The target was a cyclophilin TM1367-like domain-containing protein from Archaea.

Target sequence: MFKFCVEVQSMTKKENEQNVAPGKEFVFKLPSGIVVGKAKNLREFKEIVKVAPLDSVVYHAKGKHFGAWLKMLGQPQLASELGRLQINDDAIARTLVLRAVSK

Starting nanobody (VHH), numbered sequentially along the chain: EVQLVESGGGLVQPGGSLRLSCVGSGRTISDYDMGWYRQAPGQEPEFLARILSTGTTYYADSVKGRFTISRDLAKSTVYLQMDYLKPEDTAVYYCNADADWRADDAWGQGTQVTVSS

A model of the two together, with the target as the first chain:
Amino acid sequence: MFKFCVEVQSMTKKENEQNVAPGKEFVFKLPSGIVVGKAKNLREFKEIVKVAPLDSVVYHAKGKHFGAWLKMLGQPQLASELGRLQINDDAIARTLVLRAVSK
Amino acid sequence: EVQLVESGGGLVQPGGSLRLSCVGSGRTISDYDMGWYRQAPGQEPEFLARILSTGTTYYADSVKGRFTISRDLAKSTVYLQMDYLKPEDTAVYYCNADADWRADDAWGQGTQVTVSS
């Protein structure tokens, strides 16, 4: 049972660095629409969540924006985990998202 | 592919109220984060309010407490209730539909609001 395998392990190893197509980046925004970052792969996504304004992280988490993009990136388990988050206290939103994406 | 049409603008006296409507067609608005912006001549567009597809609302500080965003999904309509209007609220008001994480927005053509005695 190989997901194909031979020379192929390098592609699987680089899932965190696999870029989306141009124009398919995750656009981090404030509720006002101001762009505060763009992520073209999972590694960049995680880094931007660490440093983006808290309001942006809260906005995207409460809007359930992460899941569709993560599914497109081939991360359906991660998309499901983030979709189950309940943000009852905005102050901890970044921590909750970071814990989910670090699994 | 969602089309947006604003209505309800007009002339109103200071201290008055007005309700703007934005009707979406082509696609249901339930999947969009809907917003209101305004632009006065010679100024940059100003964000006013947003209601997420999940129901969460956001307001700019300049209008918080005076403006209320709401929606009626059955009518595919987003509203902006504007109370205690001031001359500085005079502008063209635009409805916006934003599809999740993308930068690709749909905009209406705008409706004029003039607050003058």

All structures and outcomes here were predicted by computation, and none was tested experimentally.

## Variant 1: D100Q and R102Y

Against the target, the variant with the CDR3 swaps D100Q and R102Y was predicted to perform on par with the starting design. Binder D100 had packed against target H65; glutamine kept that contact and added hydrogen bonds to target Y59 and H65. Binder R102 had no lasting contact, and tyrosine only brushed target K24. The added hydrogen bonds brought no net benefit, and the starting design remained the baseline.

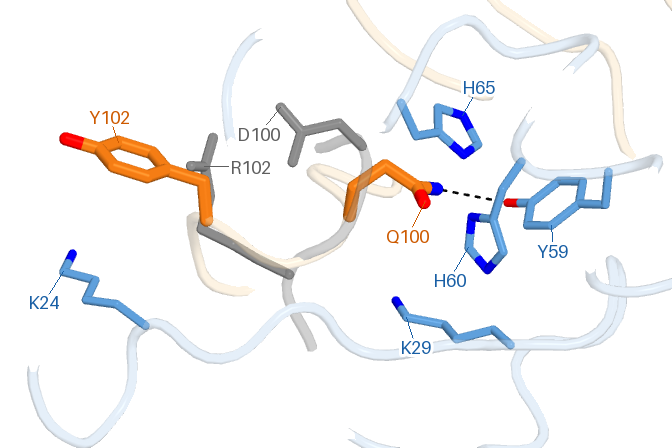
D100Q and R102Y near target K24, Y59 and H65, with old side chains in gray, new ones in orange and target residues in blue. Throughout, dashed lines are the polar contacts of just the one model drawn; only those that persist from model to model count as bonds in the text.

## Variant 2: T54D

Introducing T54D into CDR2 sharply decreased the binder's predicted affinity. Binder T54 had hydrogen-bonded to the backbone of target K62 and rested against G63 and K64. With aspartate, the complex could not be placed reliably. Threonine's hydroxyl can donate a hydrogen bond to a backbone carbonyl, whereas a charged aspartate cannot, which may explain the loss. The swap was dropped.

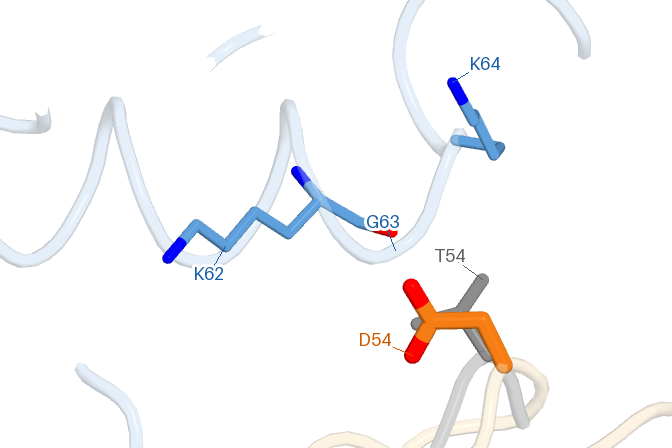
T54D beside target K62, G63 and K64.

## Variant 3: L52I and R102H

According to the structural model, L52I in CDR2 together with R102H in CDR3 decreased binding. Isoleucine packed on target Y59 as leucine had, and histidine, like arginine, made no stable contact. The contacts therefore did not explain the decline, and neither swap could be singled out. The baseline stayed as it was.

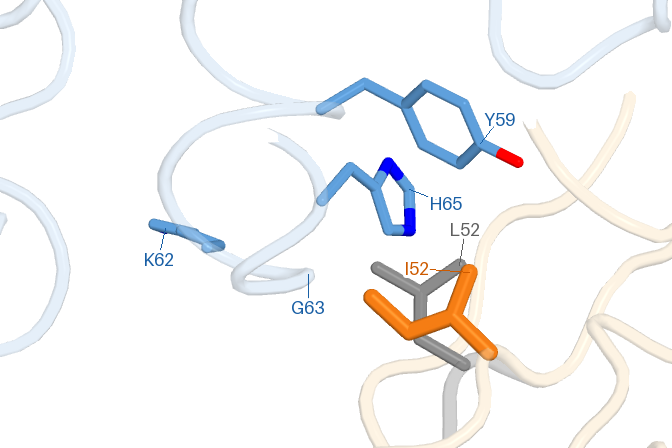
L52I near target Y59, K62, G63 and H65.

## Variant 4: L52A

Grafting L52A onto the baseline greatly loosened its predicted grip on the target. Binder L52 had lain against the ring of Y59, on a target helix, and the alanine variant had no well-defined binding pose. A methyl group was probably too short to cover that ring, leaving a gap where leucine had supplied hydrophobic packing. Leucine was retained.

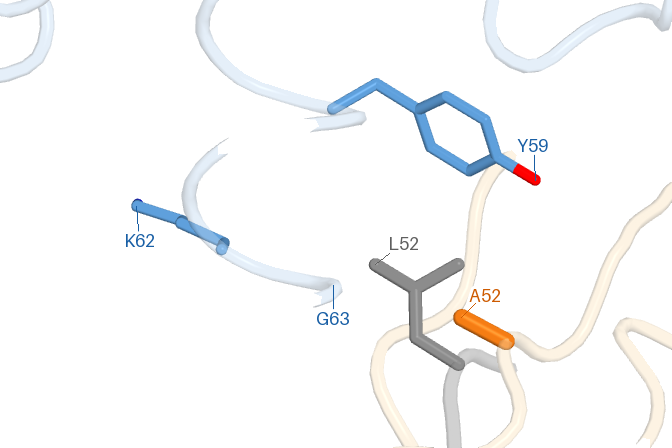
L52A near target Y59, K62 and G63.

## Variant 5: T54K

The binder carrying T54K underperformed the baseline by a wide margin in the predictions. Threonine had sat against target K62, G63 and K64, but with lysine no dependable pose emerged. Repulsion from the target's lysines was possible, yet negatively charged aspartate had also fared badly. A likelier shared cause was the loss of a compact, neutral side chain fitted to the target backbone. The swap was discarded.

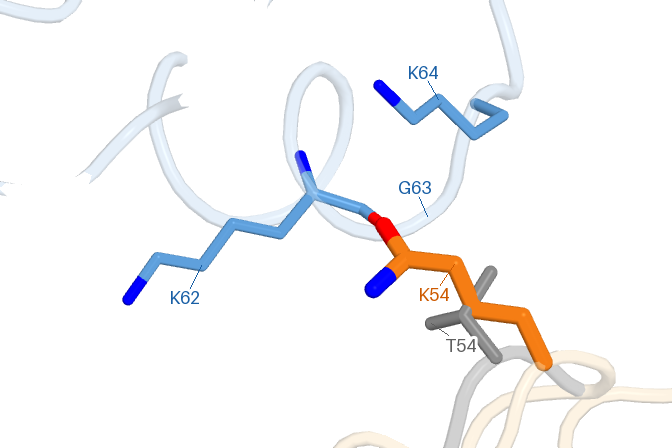
T54K beside target K62, G63 and K64.

## Variant 6: T54A

The T54A variant was predicted to perform far worse than the baseline. Alanine only grazed target K62, losing threonine's hydrogen bond to that backbone and its packing on G63 and K64. Being small and uncharged was thus not enough. Together, the three replacements suggested that the site depended on threonine's hydroxyl and branched shape, and T54 stayed.

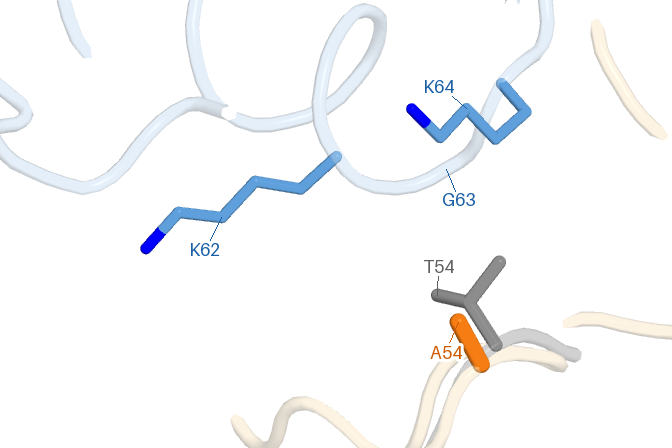
T54A beside target K62, G63 and K64.

## Variant 7: T54D and R102D

Introducing T54D with R102D greatly decreased predicted affinity. Binder T54 had engaged target K62 through K64, while R102 had held no steady partner; after the swaps, the binder's placement was uncertain. T54D alone had already produced this result, so the variant said little about aspartate at 102, except that it offered no rescue. Neither swap was kept.

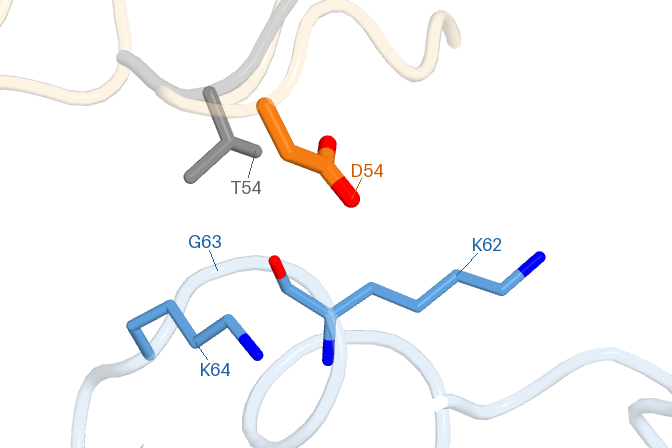
T54D, from the double variant, beside target K62, G63 and K64.

## Variant 8: D98F and W101F

In the structural model, the CDR3 swaps D98F and W101F increased binding. Binder D98 had formed a salt bridge with K29, on a target strand, and F98 instead packed against K29 and G33. Binder W101 had touched target K24, F26, W69 and M72. The smaller F101 kept F26, shifted toward Y59, H60 and H65, and made a backbone-to-backbone hydrogen bond with target V27.

Elsewhere, binder D105 took over the salt bridge to target K29 and binder L52 reached target G63, while binder D100 left target H65. An aromatic ring can pack along lysine's hydrocarbon stem, so the loop may have gained nonpolar contact while still pairing the charge. Neither swap could be credited alone, and the pair became the new baseline.

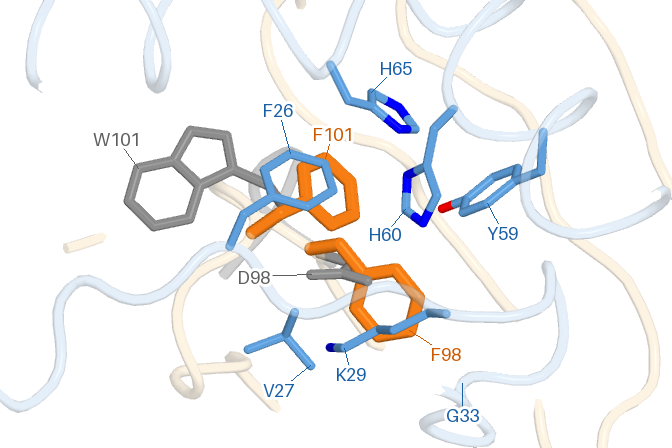
W101F and D98F among target F26, V27, K29, G33, Y59, H60 and H65.

## Variant 9: R102S

Grafting R102S onto the baseline improved its predicted grip. In that baseline, binder R102 had come to rest against target K24. Serine instead made a backbone hydrogen bond to target K29. Binder D100 returned to target H65, while the contact of binder L52 with target G63 and the salt bridge from binder D105 were lost. Removing a long, positive side chain from beside a lysine may have helped CDR3 settle. R102S was carried forward.

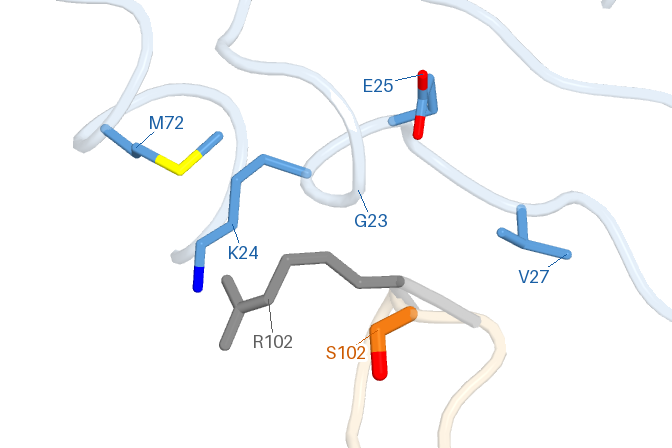
R102S near target G23, K24, E25, V27 and M72.

## Variant 10: L52I and Y58G

With L52I and Y58G in CDR2, the binder was predicted to fall far short of the baseline. Binder L52 had packed on target Y59, and binder Y58 on target P31 and Y59. The variant gave no trustworthy pose. Glycine removed a ring well suited to stacking on proline and loosened the backbone, a plausible cause, although L52I had also appeared in an earlier setback. Both swaps were dropped.

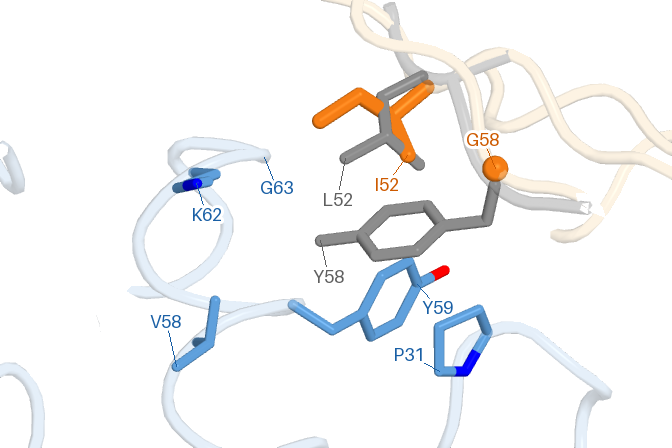
L52I and Y58G laid onto the earlier design's pose, near target P31, V58, Y59 and K62.

## Variant 11: D100L

Against the target, the D100L variant was computed to perform worse than the baseline. Leucine packed on target H65 just as aspartate had, so the contacts gave no clear reason. Since the glutamine variant had held level, this CDR3 position may have preferred a polar group beside the histidine. D100 was retained.

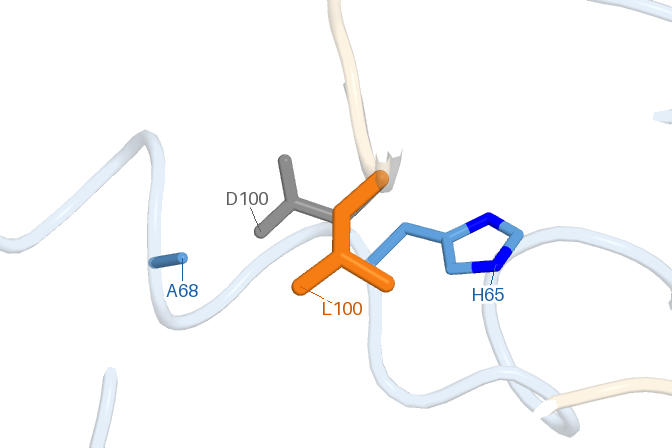
D100L near target H65 and A68.

## Variant 12: L52Y and D100R

Introducing L52Y and D100R decreased predicted affinity by a large amount. Where leucine had packed only on target Y59, tyrosine hydrogen-bonded to its backbone and also touched K62, G63 and H65. Binder R100 kept aspartate's packing on target H65 and added a backbone hydrogen bond to it. Binder Y37 gained contacts with target P31 and S32, and binder A99 with target K29.

However, the hydrogen bonds from binder D33 to target Y59 and from binder T54 to target K62 disappeared, as did the packing of binder F47 on target S32. The bulkier pair may have pushed these established contacts apart, and it was not adopted.

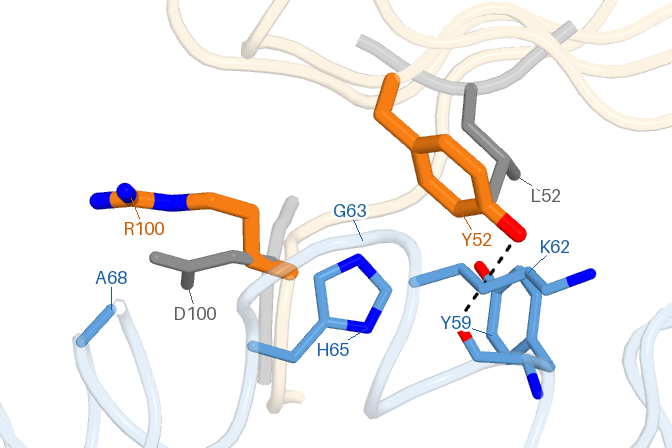
L52Y and D100R near target Y59, K62, G63, H65 and A68.

## Variant 13: S53R and T56Y

According to the structural model, the CDR2 swaps S53R and T56Y increased binding. Binder S53 had skimmed target G63, and arginine only skimmed G63 and H65. Binder T56 had hardly reached target K62, whereas tyrosine packed against it, as did binder L52.

Binder D33 added packing on target H65, binder D100 moved from H65 to target A68, and binder F101 lost its contacts with target F26 and V27. A ring lying along the K62 side chain was a plausible source of the gain, but neither swap was tried alone. Both entered the baseline.

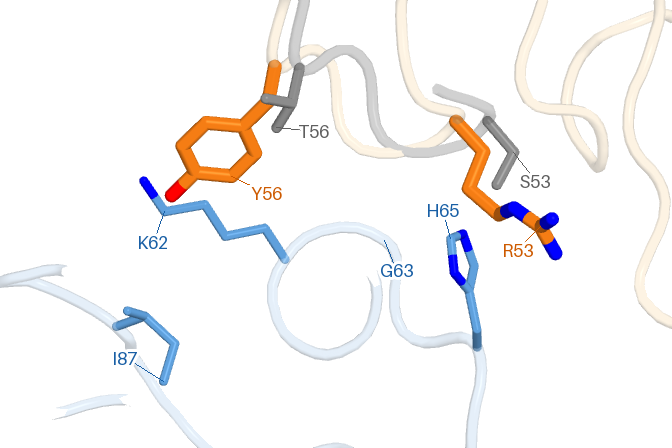
T56Y and S53R near target K62, G63, H65 and I87.

## Variant 14: F98Y

Grafting F98Y onto the baseline loosened its predicted grip. Binder F98 had packed on target K29 and G33, but tyrosine made only glancing contact with K29 and H65. Binder F101 picked up target K24, while binder D33 lost its hydrogen bond to target Y59 and its packing on H65, and binder T54 lost target G63. The added hydroxyl probably fitted poorly and shifted the ring and its neighbors. F98 stayed.

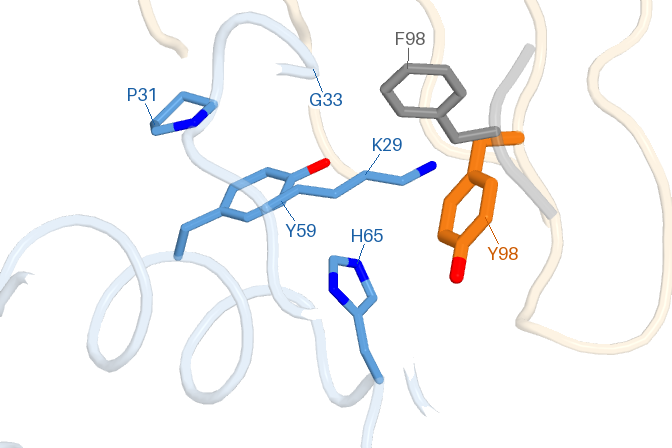
F98Y near target K29, P31, G33, Y59 and H65.

## Variant 15: L52W and Y56S

The binder carrying L52W and Y56S was predicted to underperform the baseline badly. Tryptophan kept leucine's packing on target Y59 and K62, adding G63 and a hydrogen bond to the Y59 backbone. Serine gave up tyrosine's contact with target K62.

Binder R50 and Y58 both came off target Y59, and binder D33 shifted its packing from target H65 to Y59. Binder F101 regained target F26, and binder D105 its salt bridge with target K29. The large ring at 52 may have crowded its neighbors, though the loss of Y56 could have mattered too. The baseline was unchanged.

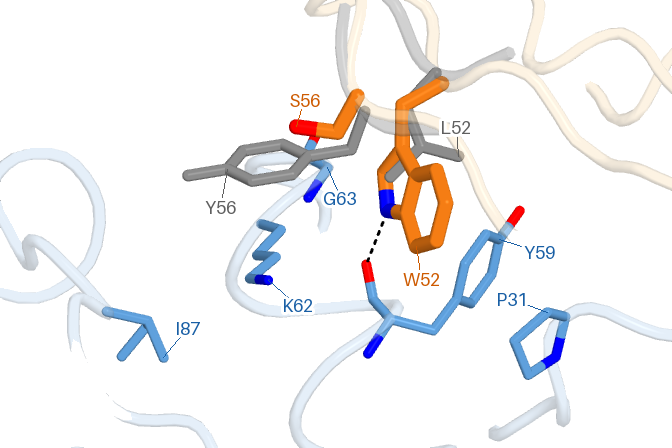
L52W and Y56S near target P31, Y59, K62, G63 and I87.

## Variant 16: D33K and F98Y

The variant combining D33K in CDR1 with F98Y was predicted to perform far worse than the baseline. Binder D33 had hydrogen-bonded to target Y59 and H65, and binder F98 had packed on target K29 and G33. No reliable pose remained. F98Y alone had cost less, which suggested additional harm from lysine, a longer side chain that cannot accept hydrogen bonds as aspartate does. Neither swap was kept.

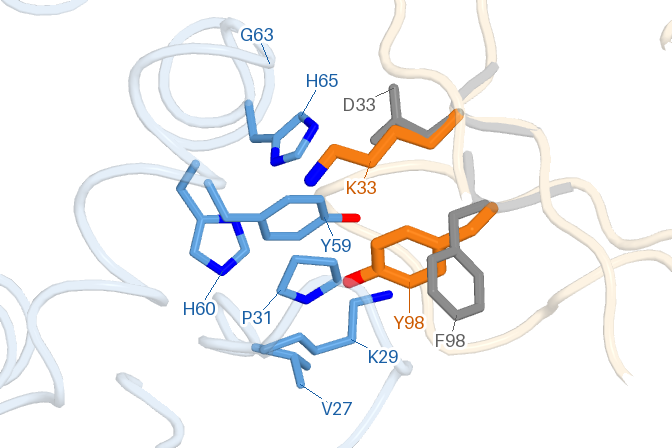
F98Y and D33K laid onto the earlier design's pose, near target K29, P31, Y59 and H65.

## The resulting design

The best design overall was variant 13, carrying S53R, T56Y, D98F, W101F and R102S. It was predicted to bind far better than the start, with a confidently modelled interface.

Final sequence: EVQLVESGGGLVQPGGSLRLSCVGSGRTISDYDMGWYRQAPGQEPEFLARILRTGYTYYADSVKGRFTISRDLAKSTVYLQMDYLKPEDTAVYYCNAFADFSADDAWGQGTQVTVSS

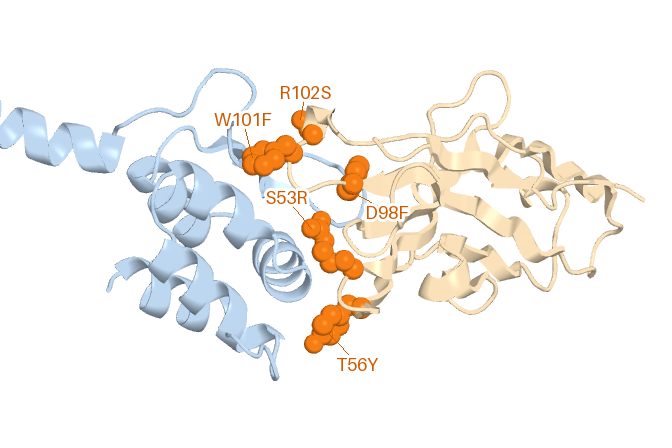
The whole final complex, with the target in pale blue, the binder in pale orange and the side chains that differ from the start as orange spheres.

## What the predictions favored

The predictions favored a close fit around target Y59 and K62 through H65. On the binder, this meant an aspartate at 33 hydrogen-bonding to target Y59 and H65, a medium-sized leucine at 52, threonine at 54 against the K62 backbone, and tyrosine at 56 along the K62 side chain. Binder R50 and Y58 spanned target P31 and Y59, while framework residues Y37 and F47 held the target loop at P31 and S32. Of these four, only Y58 was varied, and only in a pair.

In CDR3, the favored combination was phenylalanine at 98 against target K29 and G33, a polar residue at 100, serine at 102, and phenylalanine at 101, which ended up on target A68, W69 and M72.

The predictions argued against alanine or charged residues at binder position 54, alanine at 52, tyrosine at 98 and leucine at 100. Isoleucine or large aromatics at 52, glycine at 58, serine at 56, arginine at 100 and lysine at 33 also fared poorly, though only alongside other swaps. Variants that added contacts while displacing established ones around target Y59 and K62 were predicted to bind much less well.